A phenylalanine on the last helix of the target sat amid leucine, alanine and histidine side chains, in a largely nonpolar patch with charged residues at its edge. The target was an AraC family transcriptional regulator from Methylobacterium, possibly a single domain of it, and the binder was a nanobody. All structures and binding effects were computed by a predictive model, and none was measured.

Target sequence: MSDYIWERRLLRAGHQLSNIEHGHLPIGTVAYSCGFSSQAHFSRRFKAHHGMTPSEFRQAALEVAR

Starting nanobody: QVQLVESGGGLVQPGGSLRLSCAASRSVSSNYIMGWYRQAPGKERESVASHLTPDFTAYADSVKGRFTISRDNAKNTVYLQMNSLKPEDTAVYYCTTRRKSSRGKSWGQGTQVTVSS

Structure prediction before any mutation:
Amino acid sequence: MSDYIWERRLLRAGHQLSNIEHGHLPIGTVAYSCGFSSQAHFSRRFKAHHGMTPSEFRQAALEVAR
Amino acid sequence: QVQLVESGGGLVQPGGSLRLSCAASRSVSSNYIMGWYRQAPGKERESVASHLTPDFTAYADSVKGRFTISRDNAKNTVYLQMNSLKPEDTAVYYCTTRRKSSRGKSWGQGTQVTVSS
């Protein structure tokens, strides 16, 4: 159950970070909107799941979406 | 260093399809981002598609809905399915890879795609 909720939150964060219209949102704002209470915790969980920090992921995703 | 070999390019009529393949010399699964760039004559090289994670792919606006990137980790291969090809898609297509934590890219030699009536 908790792993499912965790996975959903991290997928939602990935969608927000890869959306060029959300490129201006601070990482902490994305973390909060996805149900995390800490940017540090979010960044660790995001990296564990996706293999990149939120900032690295956003940079890679938006590099293509020009 | 990962070595990349592209194949599947060729001459095709507008509206046709091609499937490009890119074989990697070793496993590039969870630690690598795989992608495709292209360069038309007289133009700058541009990113076309990227396979960021199993859940996330990204596409240039000019190819969305027509091109699909996919990945077969068992074969260490990434593919670019190109449908509804247009003359504007004519270019040398390059496979790329890099570690998720790095900006340094490895590049293949390129494969020519020509779309002409």

Numbering ran sequentially along each chain and followed no antibody scheme. Initially, the binder's CDR2 lay against the nonpolar patch, while its CDR3 made polar contacts nearby. Each step was compared with the reference, the best design up to that point.

## Step 1: L52S and K100N

L52S in CDR2 with K100N in CDR3 was predicted to impair binding severely. The binder's Leu52 had rested on target Phe57, Ala60 and Ala61, while its Lys100 had hydrogen-bonded to the backbone of target His50 and lain along Gly51 and Met52. With shorter polar residues at both positions, no reliable pose emerged, and the blame could not be divided.

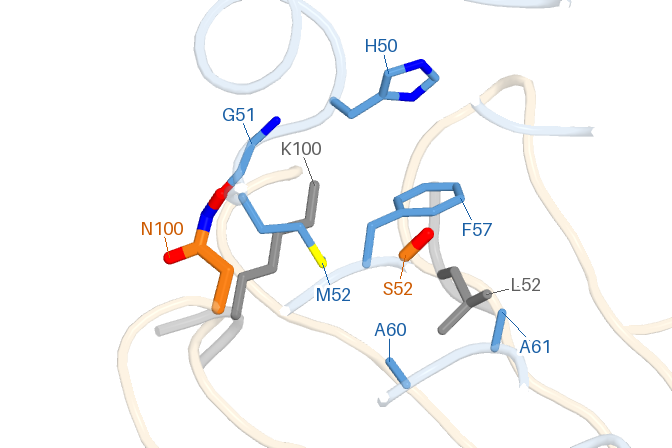
L52S and K100N near target His50, Met52 and Phe57, with old side chains gray, new ones orange and target residues blue. In every panel, a dashed line is a polar contact in that particular model; the discussion ignores those that don't recur across predictions.

## Step 2: L52H

With L52H alone, predicted affinity fell sharply. The model again could not place the binder with confidence. Histidine's polar ring was probably a poor substitute for leucine against target Phe57 and the neighboring alanines.

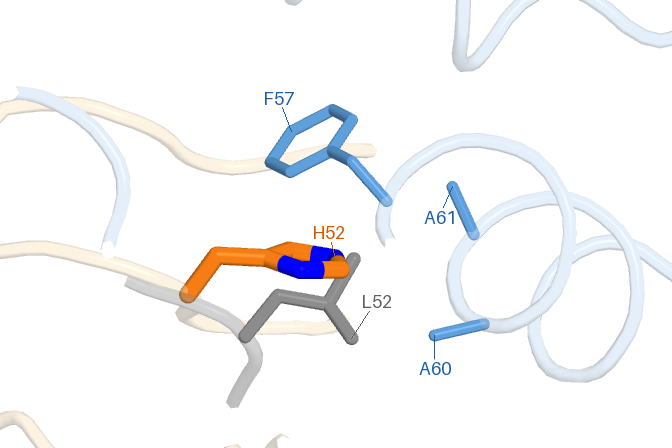
L52H beside target Phe57, Ala60 and Ala61.

## Step 3: R103L

R103L in CDR3 was predicted to be neutral and was not kept. Arginine and leucine each only grazed target Gln59, suggesting that this position was too peripheral for its charge to matter much.

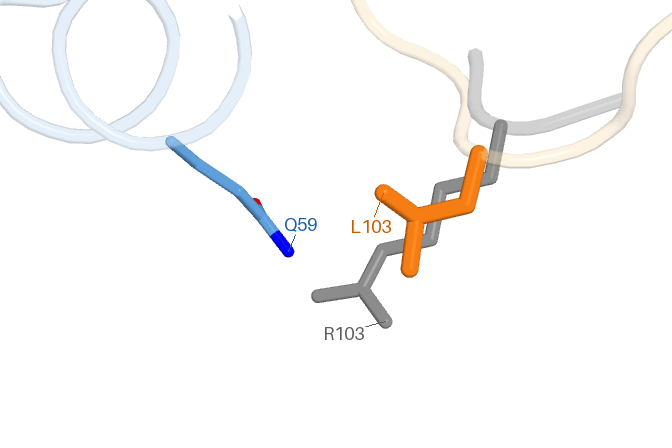
R103L beside target Gln59.

## Step 4: R98M and K105R

The CDR3 pair R98M and K105R ranked lower. The binder's Arg98 and Lys105 had both formed salt bridges with target Glu63. Arg105 preserved its bridge, but uncharged Met98 only brushed target Ala60 and Glu63. Elsewhere, binder Lys100 lost its backbone hydrogen bond, and binder Ser50 gained contact with target Val64. The lost polar contacts were a plausible cause, though neither mutation was tested alone.

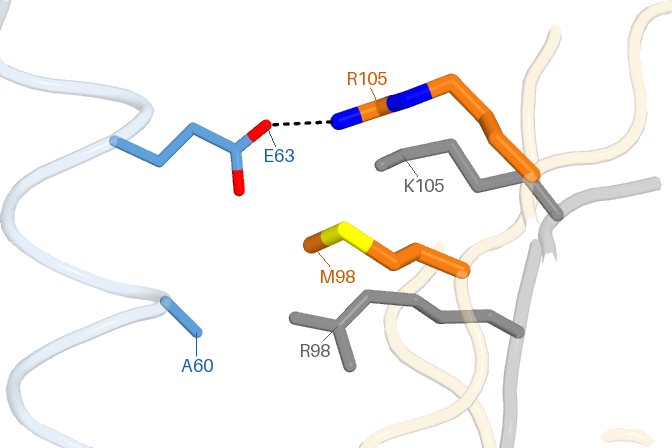
R98M and K105R near target Ala60 and Glu63.

## Step 5: D55N

D55N in CDR2 was predicted to diminish binding. Asparagine lay against target Leu11 as aspartate had, but the separate salt bridge from binder Arg98 to target Glu63 disappeared. Because the side chains were similar in shape, the missing negative charge may have mattered.

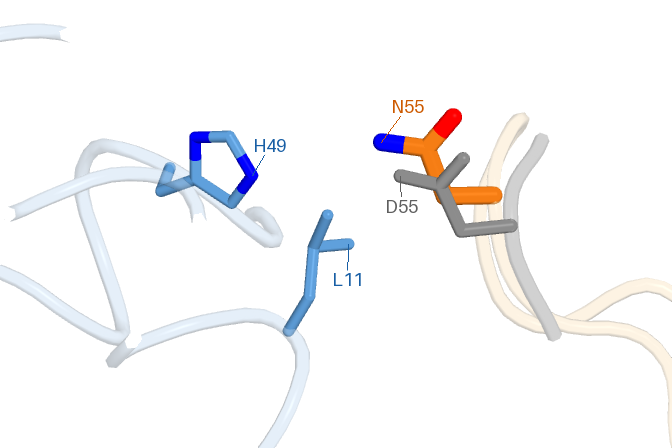
D55N near target Leu11 and His49.

## Step 6: D55V

Predicted affinity also fell with D55V. Although hydrophobic, valine made only faint contact with target Leu11, less than aspartate had. Its short, branched, uncharged side chain apparently suited the spot poorly.

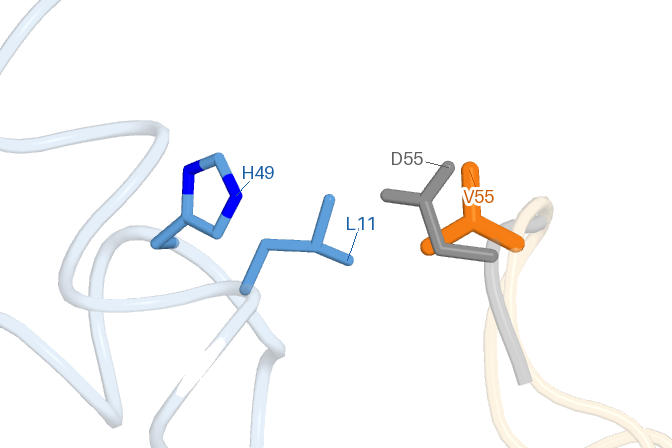
D55V near target Leu11 and His49.

## Step 7: Y59F and K105I

Y59F in CDR2 with K105I in CDR3 was predicted to be deleterious. Either aromatic ring at binder position 59 just skimmed target Val64. Ile105, however, found no lasting contact where lysine had paired with target Glu63. That lost salt bridge was the likelier explanation, although the mutations were not separated.

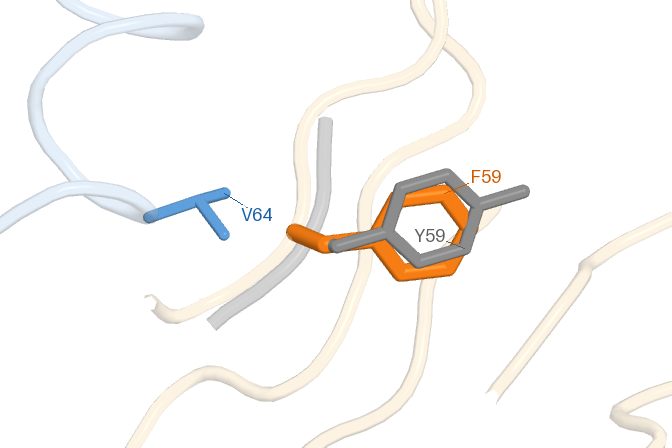
Y59F beside target Val64.

## Step 8: A58V

A58V in CDR2 was predicted to improve binding. Alanine had packed against target Val64, and valine reached Ala61 as well. The larger side chain probably filled spare room along the target's last helix. This design became the reference.

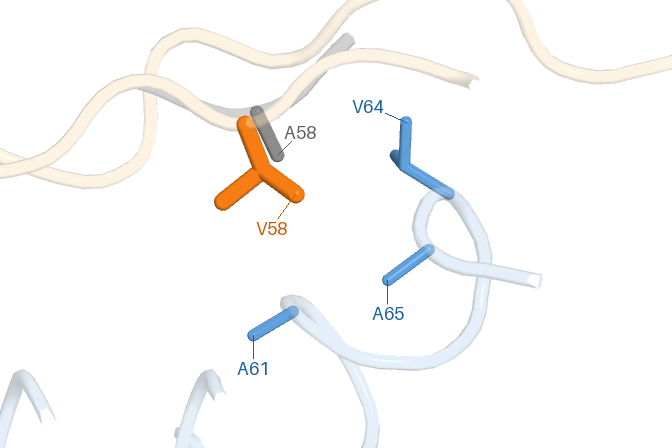
A58V near target Ala61, Val64 and Ala65.

## Step 9: F56I

F56I in CDR2 left predicted affinity about level. The binder's Phe56 had nestled among target Leu11, Gly14, His15, His50 and Phe57. Isoleucine gave up the histidines but held the rest, which apparently sufficed in this background. The reference kept phenylalanine.

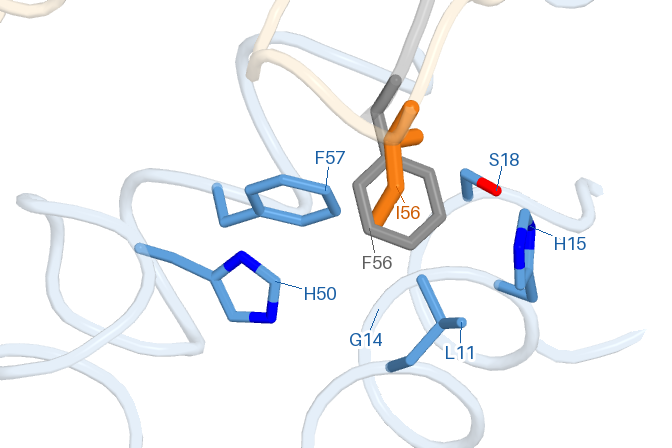
F56I among target Leu11, Gly14, His15, His50 and Phe57.

## Step 10: T53V

T53V in CDR2 ranked lower. Threonine had lightly touched target His50, Met52 and Phe57, whereas valine packed more firmly on His50 and Phe57. The contacts did not explain the decline, though the loop may have benefited from threonine's hydroxyl.

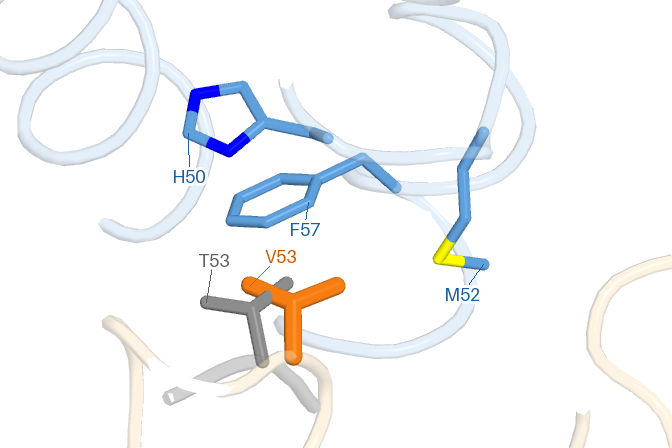
T53V near target His50, Met52 and Phe57.

## Step 11: D55E

D55E was predicted to boost binding. Glutamate retained the contact with target Leu11 and added a hydrogen bond to His49. Read alongside asparagine and valine, this suggested that the position favored a negative charge, ideally on a side chain long enough to reach the histidine. Glu55 joined Val58 in the new reference.

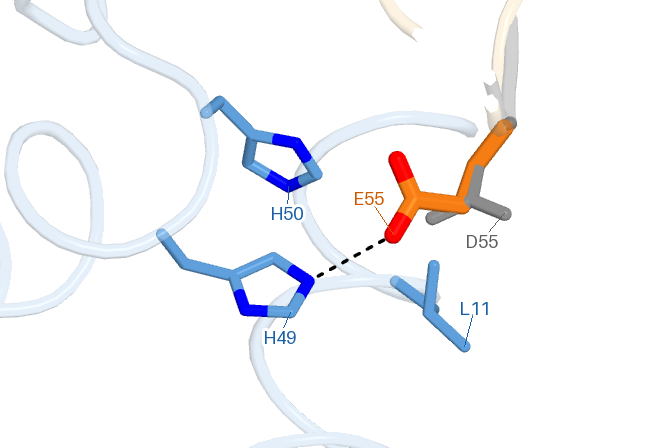
D55E near target Leu11, His49 and His50.

## Step 12: F56I

F56I, now alongside Glu55, was predicted to be neutral. Isoleucine again stayed against target Leu11, Gly14 and Phe57 while losing His15 and His50. The salt bridge from binder Arg98 to target Glu63 also vanished, so losing that bridge did not always carry a predicted cost. The reference was unchanged.

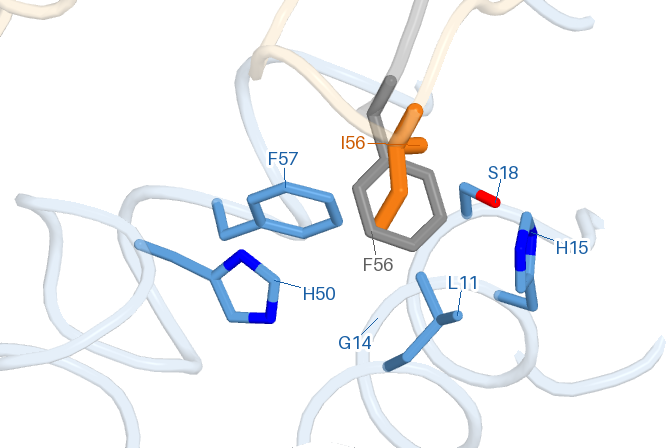
F56I in the Glu55 background, among target Leu11, Gly14, His15, His50 and Phe57.

## Step 13: T53Y and E55T

Combining T53Y and E55T in CDR2 was predicted to impair binding greatly. In the reference, binder Thr53 sat against target His50 and Phe57, and binder Glu55 engaged Leu11 and His49. The variant had no dependable pose. Tyrosine may have crowded the interface, and threonine lacked glutamate's charge and reach, but their effects could not be disentangled.

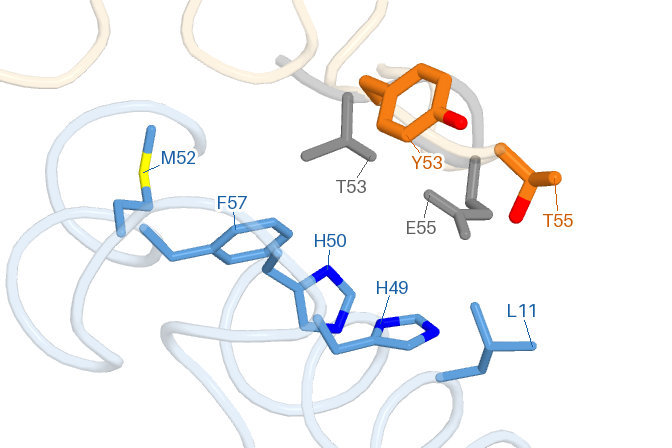
T53Y and E55T near target Leu11, His49, His50 and Phe57.

## Step 14: V58E and G104R

With V58E in CDR2 and G104R in CDR3, predicted affinity rose. Valine had by then been touching target Ala61, Val64 and Ala65. Glutamate kept Ala61 and Val64 and formed a salt bridge with Arg66, while binder position 104 had no persistent contact as glycine or arginine. Elsewhere, binder Asp61 met target Arg66, binder Arg98 hydrogen-bonded to target Gln59, and binder Thr53 lost its packing on target His50.

Glutamate's ability to offer both a nonpolar stem and a charged tip was a plausible explanation, but neither mutation was isolated. Both entered the reference.

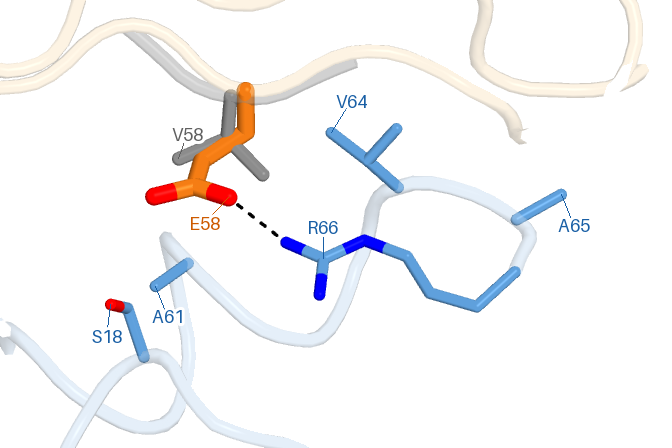
V58E near target Ala61, Val64, Ala65 and Arg66.

## Step 15: F56I

On the reference carrying Glu58 and Arg104, F56I ranked far lower. Locally it behaved as before, keeping target Leu11, Gly14 and Phe57 and losing His15 and His50. This time, binder Glu58 traded target Ala61 for Ser18, binder Thr53 settled against target His50 and Phe57, and binder Arg98 lost its hydrogen bond to target Gln59. The aromatic ring may have been needed to hold the newer arrangement in place, so the earlier tolerance did not carry over.

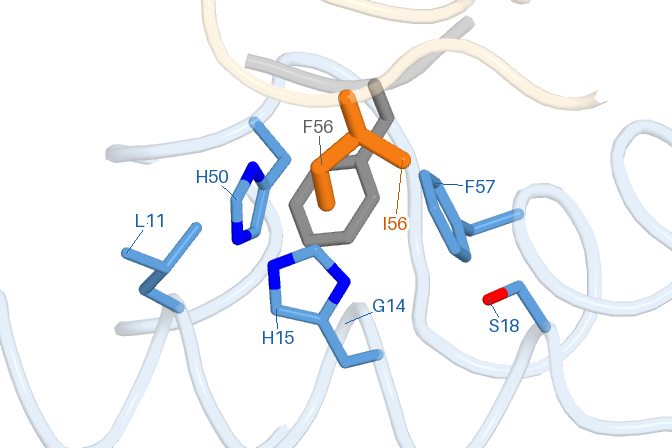
F56I in the Glu58 and Arg104 background, among target Leu11, Gly14, His15, Ser18, His50 and Phe57.

## Step 16: L52Y

L52Y was predicted to be strongly deleterious. Leucine's fit against target Phe57, Ala60 and Ala61 gave way to an uncertain pose. Like serine and histidine before it, tyrosine brought a polar group and a different shape to a spot that seemed to prefer a medium-sized aliphatic side chain.

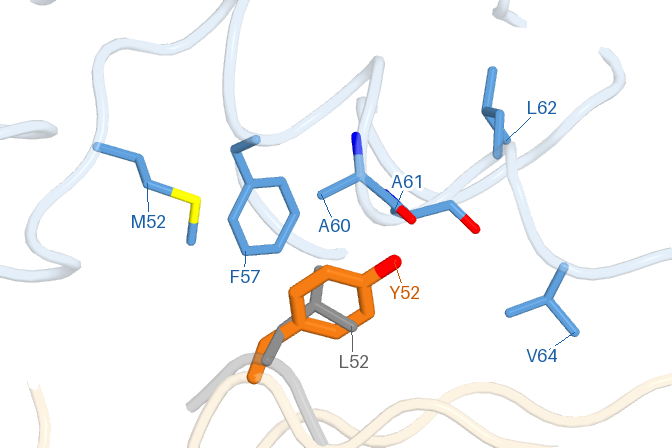
L52Y laid onto the reference pose, near target Met52, Phe57, Ala60 and Ala61.

## Step 17: S101T

S101T in CDR3 made little difference to predicted binding and was not kept. Serine had no stable target contact, and threonine merely brushed target Gly51 and Glu56, probably too lightly to matter.

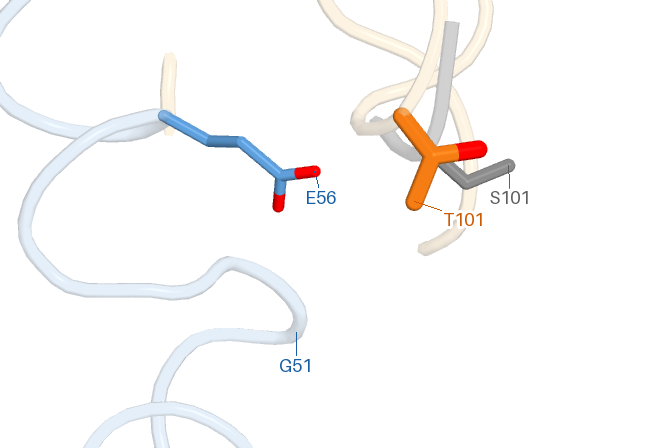
S101T near target Gly51 and Glu56.

## What the predictions favored

The best design came from step 14 and differed from the start by D55E, A58E (by way of valine) and G104R. It ranked far higher than the starting nanobody, with moderate confidence in its predicted interface.

Final nanobody: QVQLVESGGGLVQPGGSLRLSCAASRSVSSNYIMGWYRQAPGKERESVASHLTPEFTEYADSVKGRFTISRDNAKNTVYLQMNSLKPEDTAVYYCTTRRKSSRRKSWGQGTQVTVSS

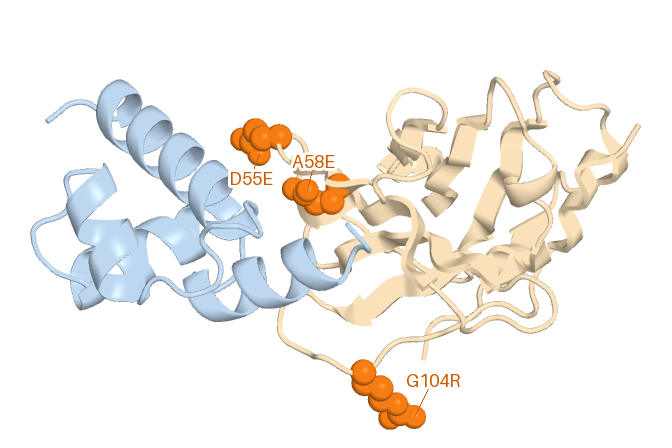
The whole final complex, with the target pale blue, the binder pale orange and side chains that differ from the start shown as orange spheres.

The predictions favored a nonpolar center in CDR2: leucine at binder position 52 against target Phe57, Ala60 and Ala61, and phenylalanine at binder position 56 against target Leu11, Gly14, His15, His50 and Phe57. Long acidic side chains flanked it, with binder Glu55 reaching target His49 and binder Glu58 lying along target Ala61 and Val64 to meet Arg66.

In CDR3, the favored design kept long basic residues: Lys105 for target Glu63, Lys100 for the target His50 backbone, and Arg98 for target Gln59. The evidence for these, and for Glu58, came only from paired mutations. Binder Ile33 against target Met52 and the framework contacts with target Val64 to Arg66 completed the interface but went untested.

The predictions argued against polar or aromatic replacements for binder Leu52, uncharged residues at binder position 55, valine or possibly bulkier residues at binder position 53, and removing the positive charges facing target Glu63. They also disfavored isoleucine at binder position 56 once Glu58 and Arg104 were present, and showed no gain from the changes tried at the peripheral binder positions 101 and 103.